# Side-chain replacements in a minibinder against a nuclear transport factor 2 family protein

The target was a nuclear transport factor 2 family protein from Actinomycetes, possibly a single domain of it.

Target sequence: MSDRDAIMELSAKYMHTLDLHDRDGWLSCWTEDGYFERYKSTNRAKGIEELGTLIFDKAPHGFHITSDYAITIDGDSATVQCYLLFINELNKCEVSMFGVYRDKVRRTADGWRYSERIFEPKYIVDSIPNVIVEA

Starting minibinder: GELEKAIEELLKKLRKAVNQWGVEKDESLASIVSAVENREDLDDTEKRAREYFKKHKEDPVMRHILRIILYIIFLRKKQ

The predicted pose of the binder on its target:
């Protein structure tokens, strides 16, 4: 299995464990000092305990679909950028969010793991008329 | 009636979004959310929400939450 394939499998495991509510499986995708941030916000977590309580436990129910991977591998380190489309189960399975992940991953004895994941939401879909709110 | 039901559903959506996006620590936003939830003065709450919206509308999360807030206020003014 190539390093690219292994990094793609890591991304799949991350999203499947998140969507299936598999807390231990999701946490196993991270290095011990892994860092998550919603881009330029106070929504951030560092380390397994915070990742579990501040990110995983607060995640919405639905399906995370990632695509358009740009992967740059340098030895035991890599960067990954990809798109996210999120389908919120409660919104009749309609796309409810578009965003971008910008990641750092690191090869460990047990495989590739996220050391950093920065999430930048670009669009959050709602049905609120613009004329009401942007006056 | 139906208007009150719509407002109650939006209030649930508001609290859910605040929790999901981890913005509870933003004190200015929290004050505005509290004013909405506690049914404080609508005109004052709207003024505060619109000023905060102008400041943060380029942040998709803040934009989303503040849009919910403004819609609740709009519907309450229709009652």
């Amino acid at each position: 299995m190539s390093d690219r394939d292994a990094i793609m499998e890591l991304s799949a495991k991350y999203m499947h464990t998140l969507d299936l509510h598999d807390r231990d499986g999701w946490l196993s995708c991270w290095t011990e000092d892994g860092y998550f941030e919603r881009y330029k916000s106070t929504n951030r977590a560092k380390g397994i305990e915070e990742l579990g309580t501040l990110i995983f436990d607060k995640a919405p129910h639905g399906f995370h679909i990632t695509s358009d991977y740009a992967i740059t591998i340098d030895g035991d380190s890599a960067t990954v950028q990809c798109y996210l489309l999120f389908i919120n189960e409660l919104n009749k399975c309609e796309v409810s969010m578009f965003g971008v992940y910008r990641d750092k991953v690191r090869r460990t004895a047990d495989g590739w793991r996220y050391s950093e994941r920065i999430f930048e939401p670009k669009y959050i879909v709602d049905s609120i008329p613009n004329v009401i709110v942007e006056a | 009636g139906e208007l009150e039901k719509a407002i109650e559903e939006l209030l649930k959506k508001l609290r859910k979004a605040v929790n999901q996006w981890g913005v509870e620590k933003d004190e200015s936003l929290a004050s505005i959310v509290s004013a909405v939830e506690n049914r404080e003065d609508l005109d004052d709450t709207e003024k505060r929400a619109r000023e905060y919206f102008k400041k943060h509308k380029e942040d998709p999360v803040m934009r989303h939450i503040l849009r919910i807030i403004l819609y609740i206020i709009f519907l309450r003014k229709k009652q």

All structures and binding effects here were computed, and only experiments could confirm them.

## F53R and R67F

The first mutant combined F53R with R67F, and predicted affinity fell far below that of the starting design. The binder's Phe53 had rested against target Glu134. Its Arg67 had formed a salt bridge with target Asp126, hydrogen bonded to Asn130 and the Ile128 backbone, and touched Ile128 and Val133.

The mutant could not be placed reliably on the target. Phenylalanine cannot make arginine's polar links, which is a plausible cause, but the two replacements were not tested separately.

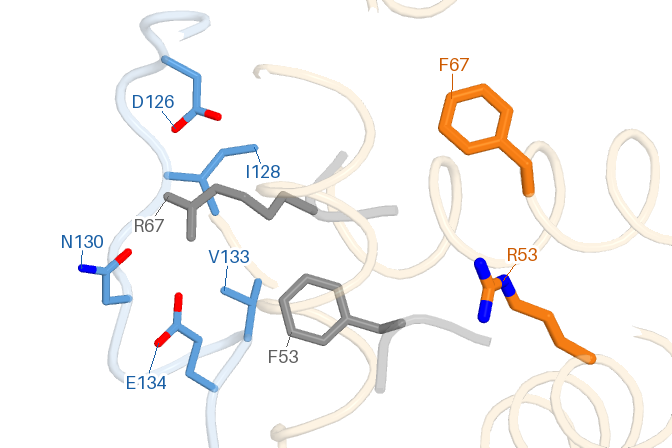
R67F and F53R are laid onto the earlier design's pose, with old side chains in gray, new ones in orange, and target Asp126, Ile128, Asn130, Val133 and Glu134 in blue. The close-ups each come from a single predicted structure, whose polar contacts are dashed; the discussion ignores those that don't recur across predictions.

## W21D

With W21D, computed binding went down sharply. Trp21, in the binder's first helix, had nestled against target Arg38, Met97, Phe119 and Ile124, with a backbone hydrogen bond to Asn43. No dependable pose emerged with aspartate, probably because a small, charged group is a poor substitute for a broad ring in mostly nonpolar surroundings.

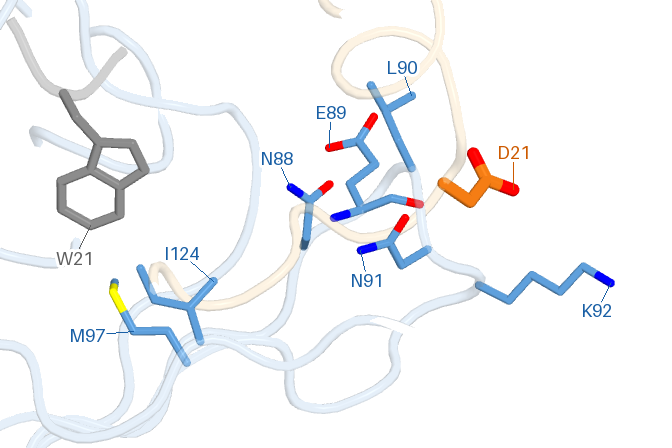
W21D is laid onto the earlier pose, with target residues including Met97 and Ile124.

## E24K and Y71H

Together, E24K and Y71H came out far behind in the prediction. The binder's loop residue Glu24 had formed a salt bridge with target Lys58, while Tyr71 in its fourth helix had lain against target Ile128, Pro129 and Ile132. The mutant's position on the target was uncertain. Either the charge reversal or the smaller, more polar ring could have been responsible.

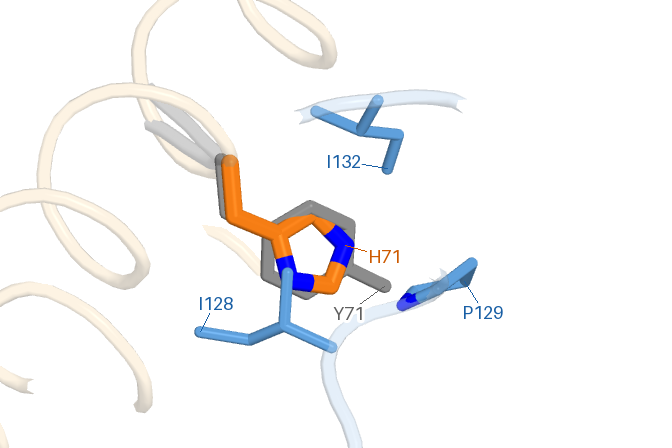
Y71H is shown with target Ile128, Pro129 and Ile132.

## Q20Y

Q20Y raised predicted affinity by a large margin. In the binder's first helix, Gln20 had contacted only target Pro60. Tyrosine kept that contact, lay against Arg38 and hydrogen bonded to it, and added backbone hydrogen bonds to Arg38 and Asn43. A ring that can both cover surface and hydrogen bond seemed well suited to this mixed patch.

Nearby, binder Trp21 gained contacts with target Tyr39 and Pro121, and binder Gly22 made a backbone hydrogen bond to Thr42. Trp21's bond to Asn43 disappeared, as did the salt bridges from binder Glu24 and Asp59 to target Lys58 and Arg38. This mutant became the best design so far.

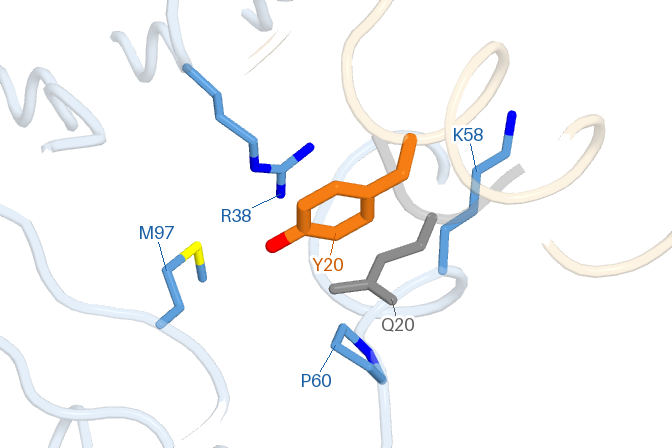
Q20Y is shown with target Arg38, Lys58, Pro60 and Met97.

## F74Y

Adding F74Y left computed binding about the same. Both rings, in the binder's fourth helix, leaned on target Ile132, and the new hydroxyl found no partner on the target. Binder Trp21 regained its backbone hydrogen bond to Asn43, but the replacement was not kept.

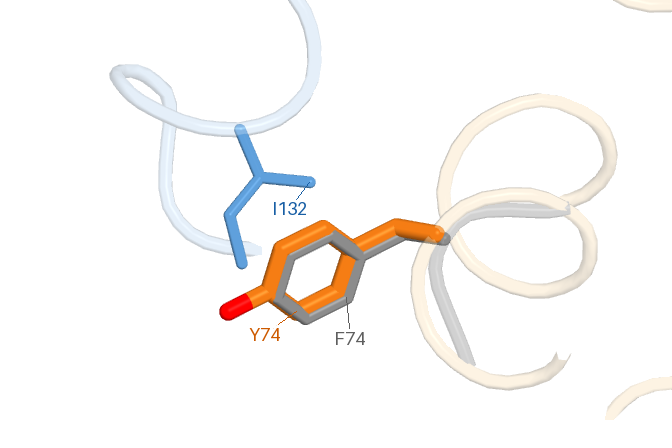
F74Y is shown with target Ile132.

## H64F and F74Y

When H64F accompanied F74Y, predicted affinity was higher. In the binder's fourth helix, His64 had touched target Ile124, whereas Phe64 reached both Ile124 and Asp126. Tyr74 stayed against Ile132. Elsewhere, binder Trp21 recovered its bond to Asn43, while Gly22 lost its bond to Thr42 and Tyr71 its contact with Pro129.

Since F74Y alone had been neutral, H64F probably supplied the gain, perhaps because a nonpolar ring suits Ile124 better. Both replacements joined Q20Y in the best design so far.

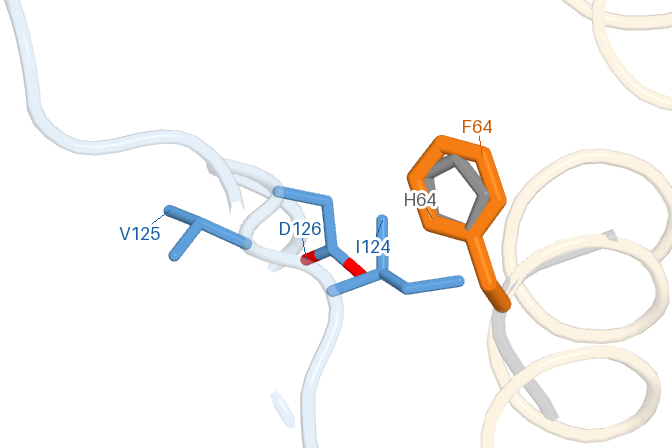
H64F is shown with target Ile124, Val125 and Asp126.

## Y20S and F64H

Predicted affinity dropped steeply with Y20S and F64H. The binder's Ser20 only grazed target Asn43, giving up tyrosine's hold on Arg38 and Pro60, and binder Trp21, Val23 and Asp59 all lost contact with target Tyr39. His64 still touched Ile124 and hydrogen bonded to Asp126. That bond and a few new contacts elsewhere did not make up for undoing both earlier gains, though each replacement's share of the loss was unclear.

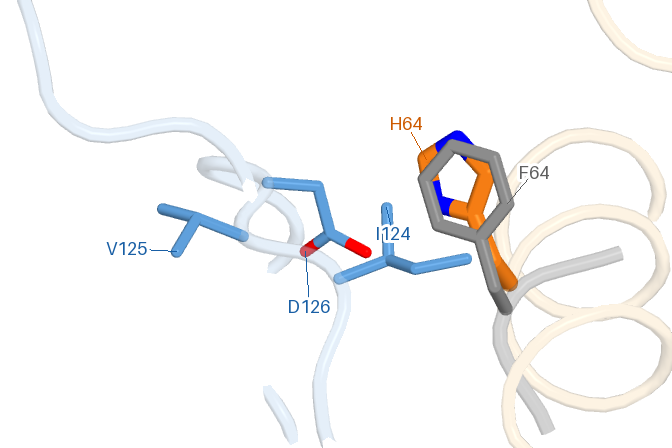
F64H is shown with target Ile124, Val125 and Asp126.

## Y20K and L70M

The pair Y20K and L70M was expected to hurt binding badly. The binder gave up Tyr20's links to target Arg38, Asn43 and Pro60, along with Leu70's fit against Val133, and no trustworthy complex was predicted. Lysine's positive charge may have been unwelcome near Arg38, but the methionine could also have contributed.

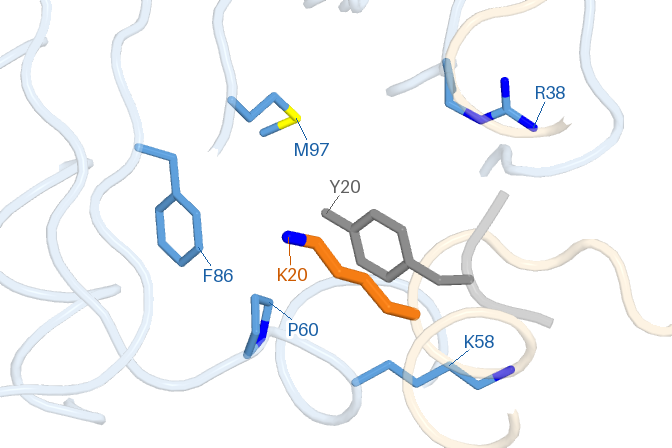
Y20K is shown with target Arg38, Lys58, Pro60, Phe86 and Met97.

## Y74I

Computed binding went down with Y74I. The binder's new isoleucine touched target Val133 as well as Ile132, but binder Arg50 lost its hydrogen bond to the Ile132 backbone. Reaching an extra residue was evidently not enough, and a flat ring may fit here better than a branched chain.

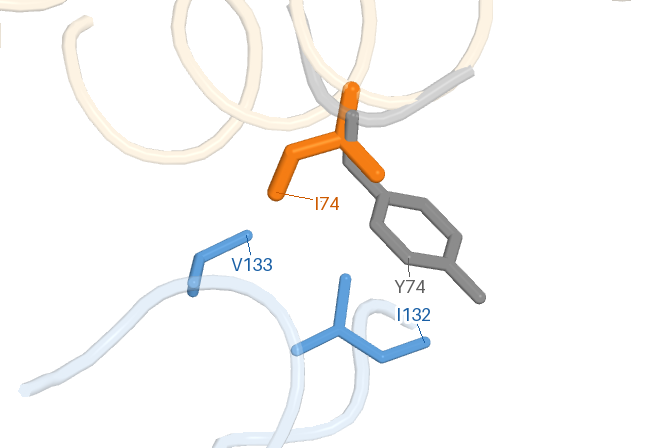
Y74I is shown with target Ile132 and Val133.

## Y74H

Y74H made no clear difference to predicted affinity. Histidine sat against target Ile132 as tyrosine and phenylalanine had, suggesting that ring shape mattered more than polarity at this binder position. Tyr74 was retained.

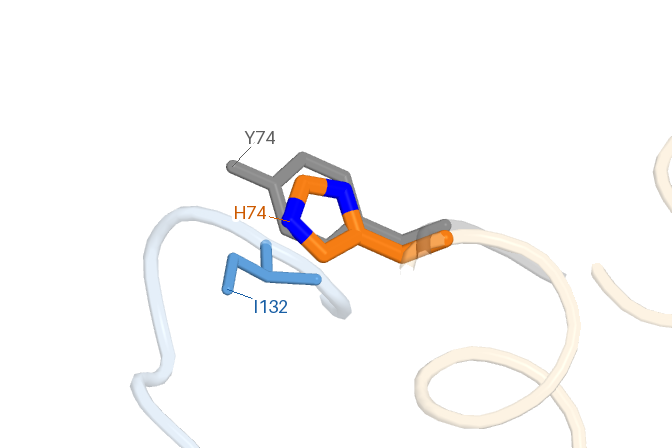
Y74H is shown with target Ile132.

## D59L and F64W

The mutant carrying D59L and F64W finished far behind in the prediction. By this stage, the binder's loop residue Asp59 touched target Tyr39 and hydrogen bonded to it, while Phe64 covered Ile124 and Asp126. The mutant had no convincing placement. Leucine's side chain cannot hydrogen bond and tryptophan may have been too bulky, but neither could be blamed alone.

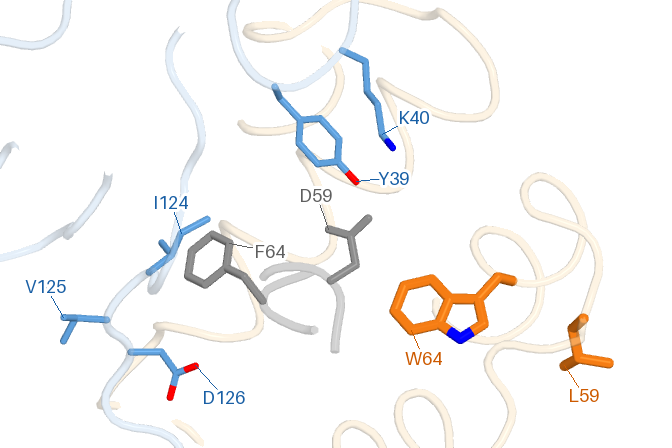
F64W and D59L are laid onto the earlier pose, with target Tyr39, Lys40, Ile124, Val125 and Asp126.

## D59V

On its own, D59V lowered predicted affinity greatly and again left the pose in doubt. Like leucine, valine removed the binder's carboxylate beside target Tyr39. The lost hydrogen bond was one likely cause. Aspartate also often stabilizes the start of a helix, so it may have supported the binder's fourth helix, which began at the next residue.

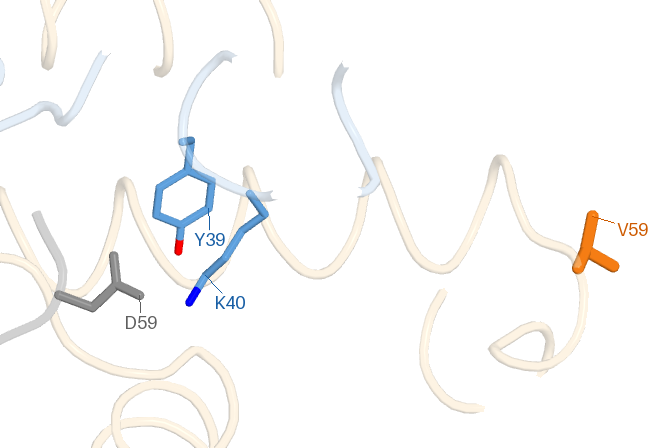
D59V is laid onto the earlier pose, with target Tyr39 and Lys40.

## R63N

Predicted affinity was lower with R63N. Arg63, in the binder's fourth helix, had formed a salt bridge with target Glu134 in the starting design, but now only brushed Glu134 and Asn130. Asparagine made no lasting contact with the target. The loss of a positive charge near Glu134 may have mattered even without a close pairing.

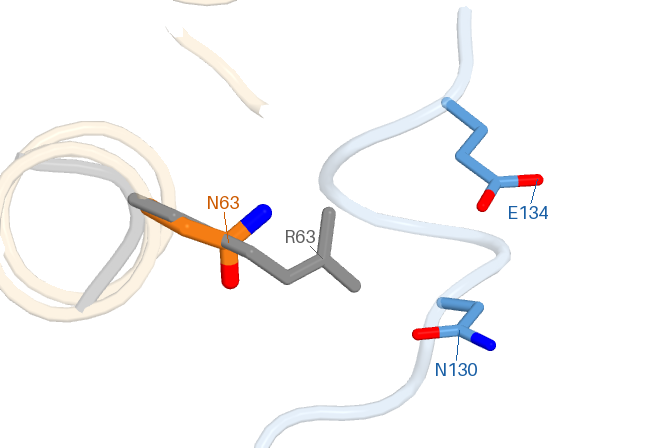
R63N is shown with target Asn130 and Glu134.

## R63L

R63L sent computed binding much further down. Like asparagine, the binder's leucine had no stable contact with the target. A nonpolar group may be especially ill suited near target Asn130 and Glu134, but the contacts did not explain the size of the drop.

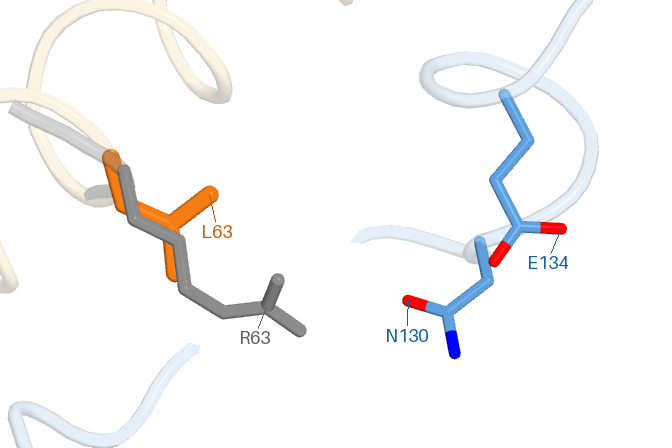
R63L is shown with target Asn130 and Glu134.

## F53M and F64Y

With F53M and F64Y, predicted affinity was essentially unchanged. In the binder's third helix, Met53 gave up phenylalanine's contact with target Glu134 and only skimmed Val133. Tyr64 covered Ile124 and Asp126 just as Phe64 had. Both replacements looked tolerable, although opposing effects could have cancelled, and neither was kept.

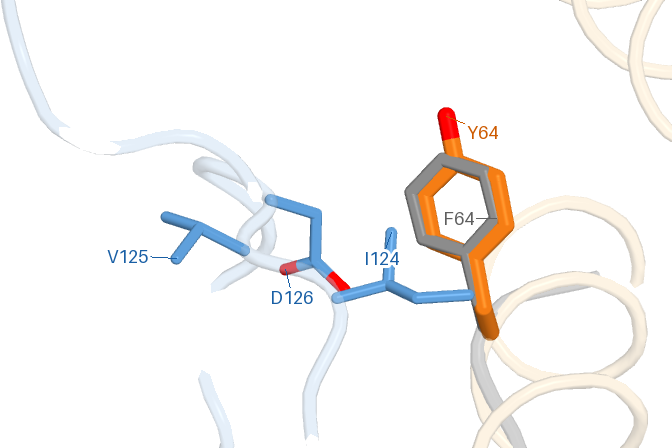
F64Y is shown with target Ile124, Val125 and Asp126.

## Y20Q

Reverting with Y20Q caused a large fall in computed binding. The binder's glutamine made only faint contact with target Arg38 and Pro60. Binder Trp21 and Val23 also parted from target Tyr39, and Trp21 lost its bond to Asn43. This single replacement supported the idea that Tyr20 helped seat its neighbors as well as making contacts of its own.

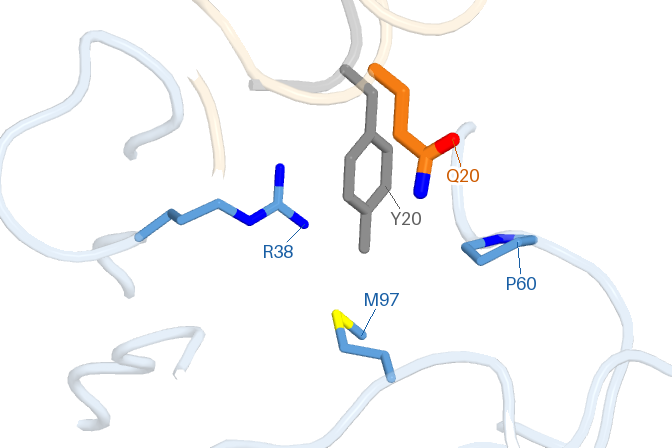
Y20Q is shown with target Arg38, Pro60 and Met97.

## Y74G

Y74G came out far behind in the prediction. With no side chain, the binder's Gly74 lost hold of target Ile132. Binder Ile68 picked up Ile128, but the distant Trp21, Val23 and Asp59 all lost target Tyr39. Glycine tends to destabilize helices, which might explain why the effects spread so far.

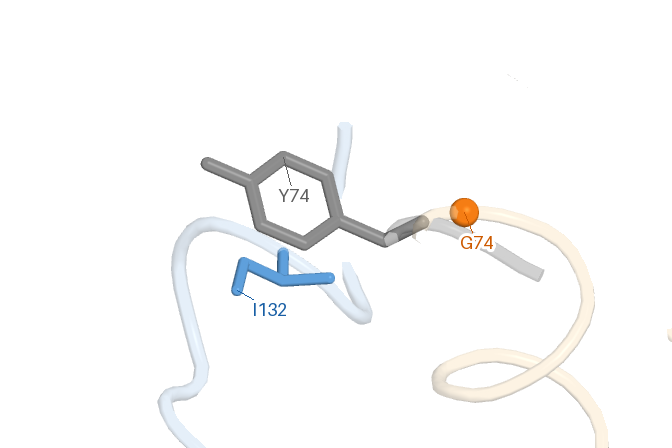
Y74G is shown with target Ile132.

## F53A

Trimming the side chain with F53A was expected to hurt binding. The binder's Ala53 no longer reached target Glu134, and a new salt bridge from binder Asp59 to target Lys40 did not compensate. Because methionine had appeared acceptable, this position seemed to need bulk more than a ring specifically.

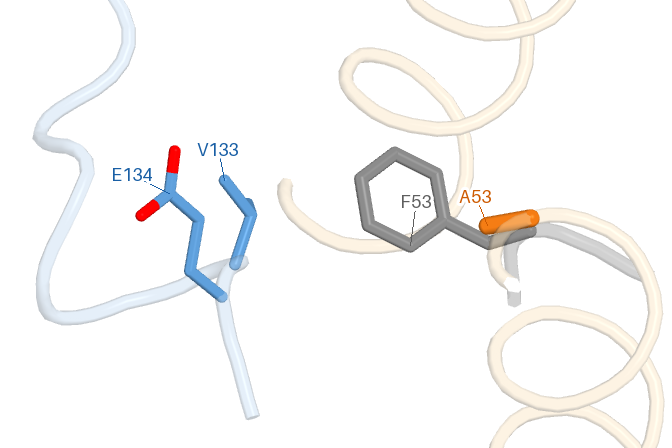
F53A is shown with target Val133 and Glu134.

## R67H and L70Y

Predicted affinity fell heavily with R67H and L70Y. The binder's His67 still hydrogen bonded to target Asp126 and the backbones of Ile128 and Pro129, but lacked arginine's salt bridges to Asp126 and Glu134. Tyr70 met Ile132, where leucine had met Val133.

Binder Leu10, Phe53 and Ile68 gained contacts, while Arg50 and Tyr71 lost theirs with target Ile132 and Tyr20 lost a hydrogen bond to Arg38. The rearranged interface was apparently a poorer fit, though the two replacements' effects could not be separated.

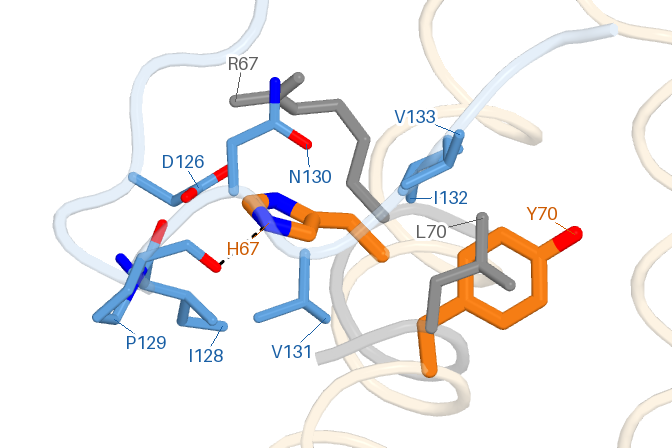
R67H and L70Y are shown with target Asp126, Ile128, Pro129, Asn130, Ile132 and Val133.

## The best design overall

The best design carried Q20Y, H64F and F74Y. Its predicted affinity was far higher than that of the starting design, and its interface was modelled with confidence.

Final minibinder: GELEKAIEELLKKLRKAVNYWGVEKDESLASIVSAVENREDLDDTEKRAREYFKKHKEDPVMRFILRIILYIIYLRKKQ

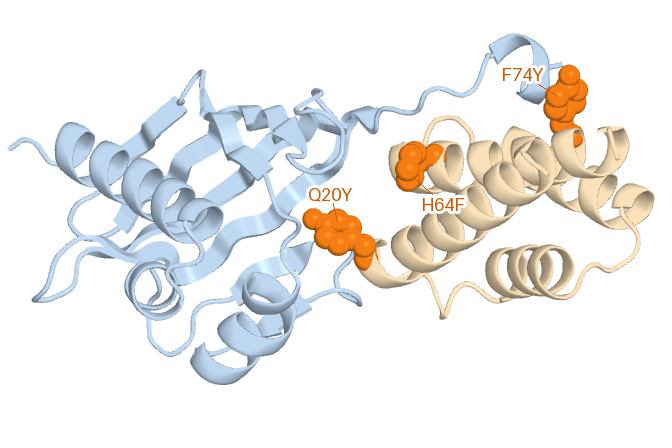
The final complex shows the target in pale blue, the binder in pale orange, and the side chains changed by Q20Y, H64F and F74Y as orange spheres.

## What this target wants from a binder

The predictions favored two large aromatic residues in the binder's first helix: Tyr20 against target Arg38, Asn43 and Pro60, and Trp21 against Tyr39, Met97, Phe119, Pro121 and Ile124. In the fourth helix, they favored phenylalanine or probably tyrosine at 64, over target Ile124 and Asp126, and a ring at 74, beside Ile132. Binder position 53 appeared to need a sizeable side chain.

Among the binder's polar residues, the predictions favored Asp59 beside target Tyr39 and Arg63 near Glu134. Arg67, which paired with Asp126 and Glu134, also looked worth keeping, as did the nonpolar contacts of Leu70 and Tyr71, although these three were only ever changed in double mutants.

The replacements to avoid, by these predictions, were those that swapped the rings at 20 or 21 for smaller polar groups, put nonpolar side chains at 59 or 63, cut back the side chain at 53, or removed the ring at 74.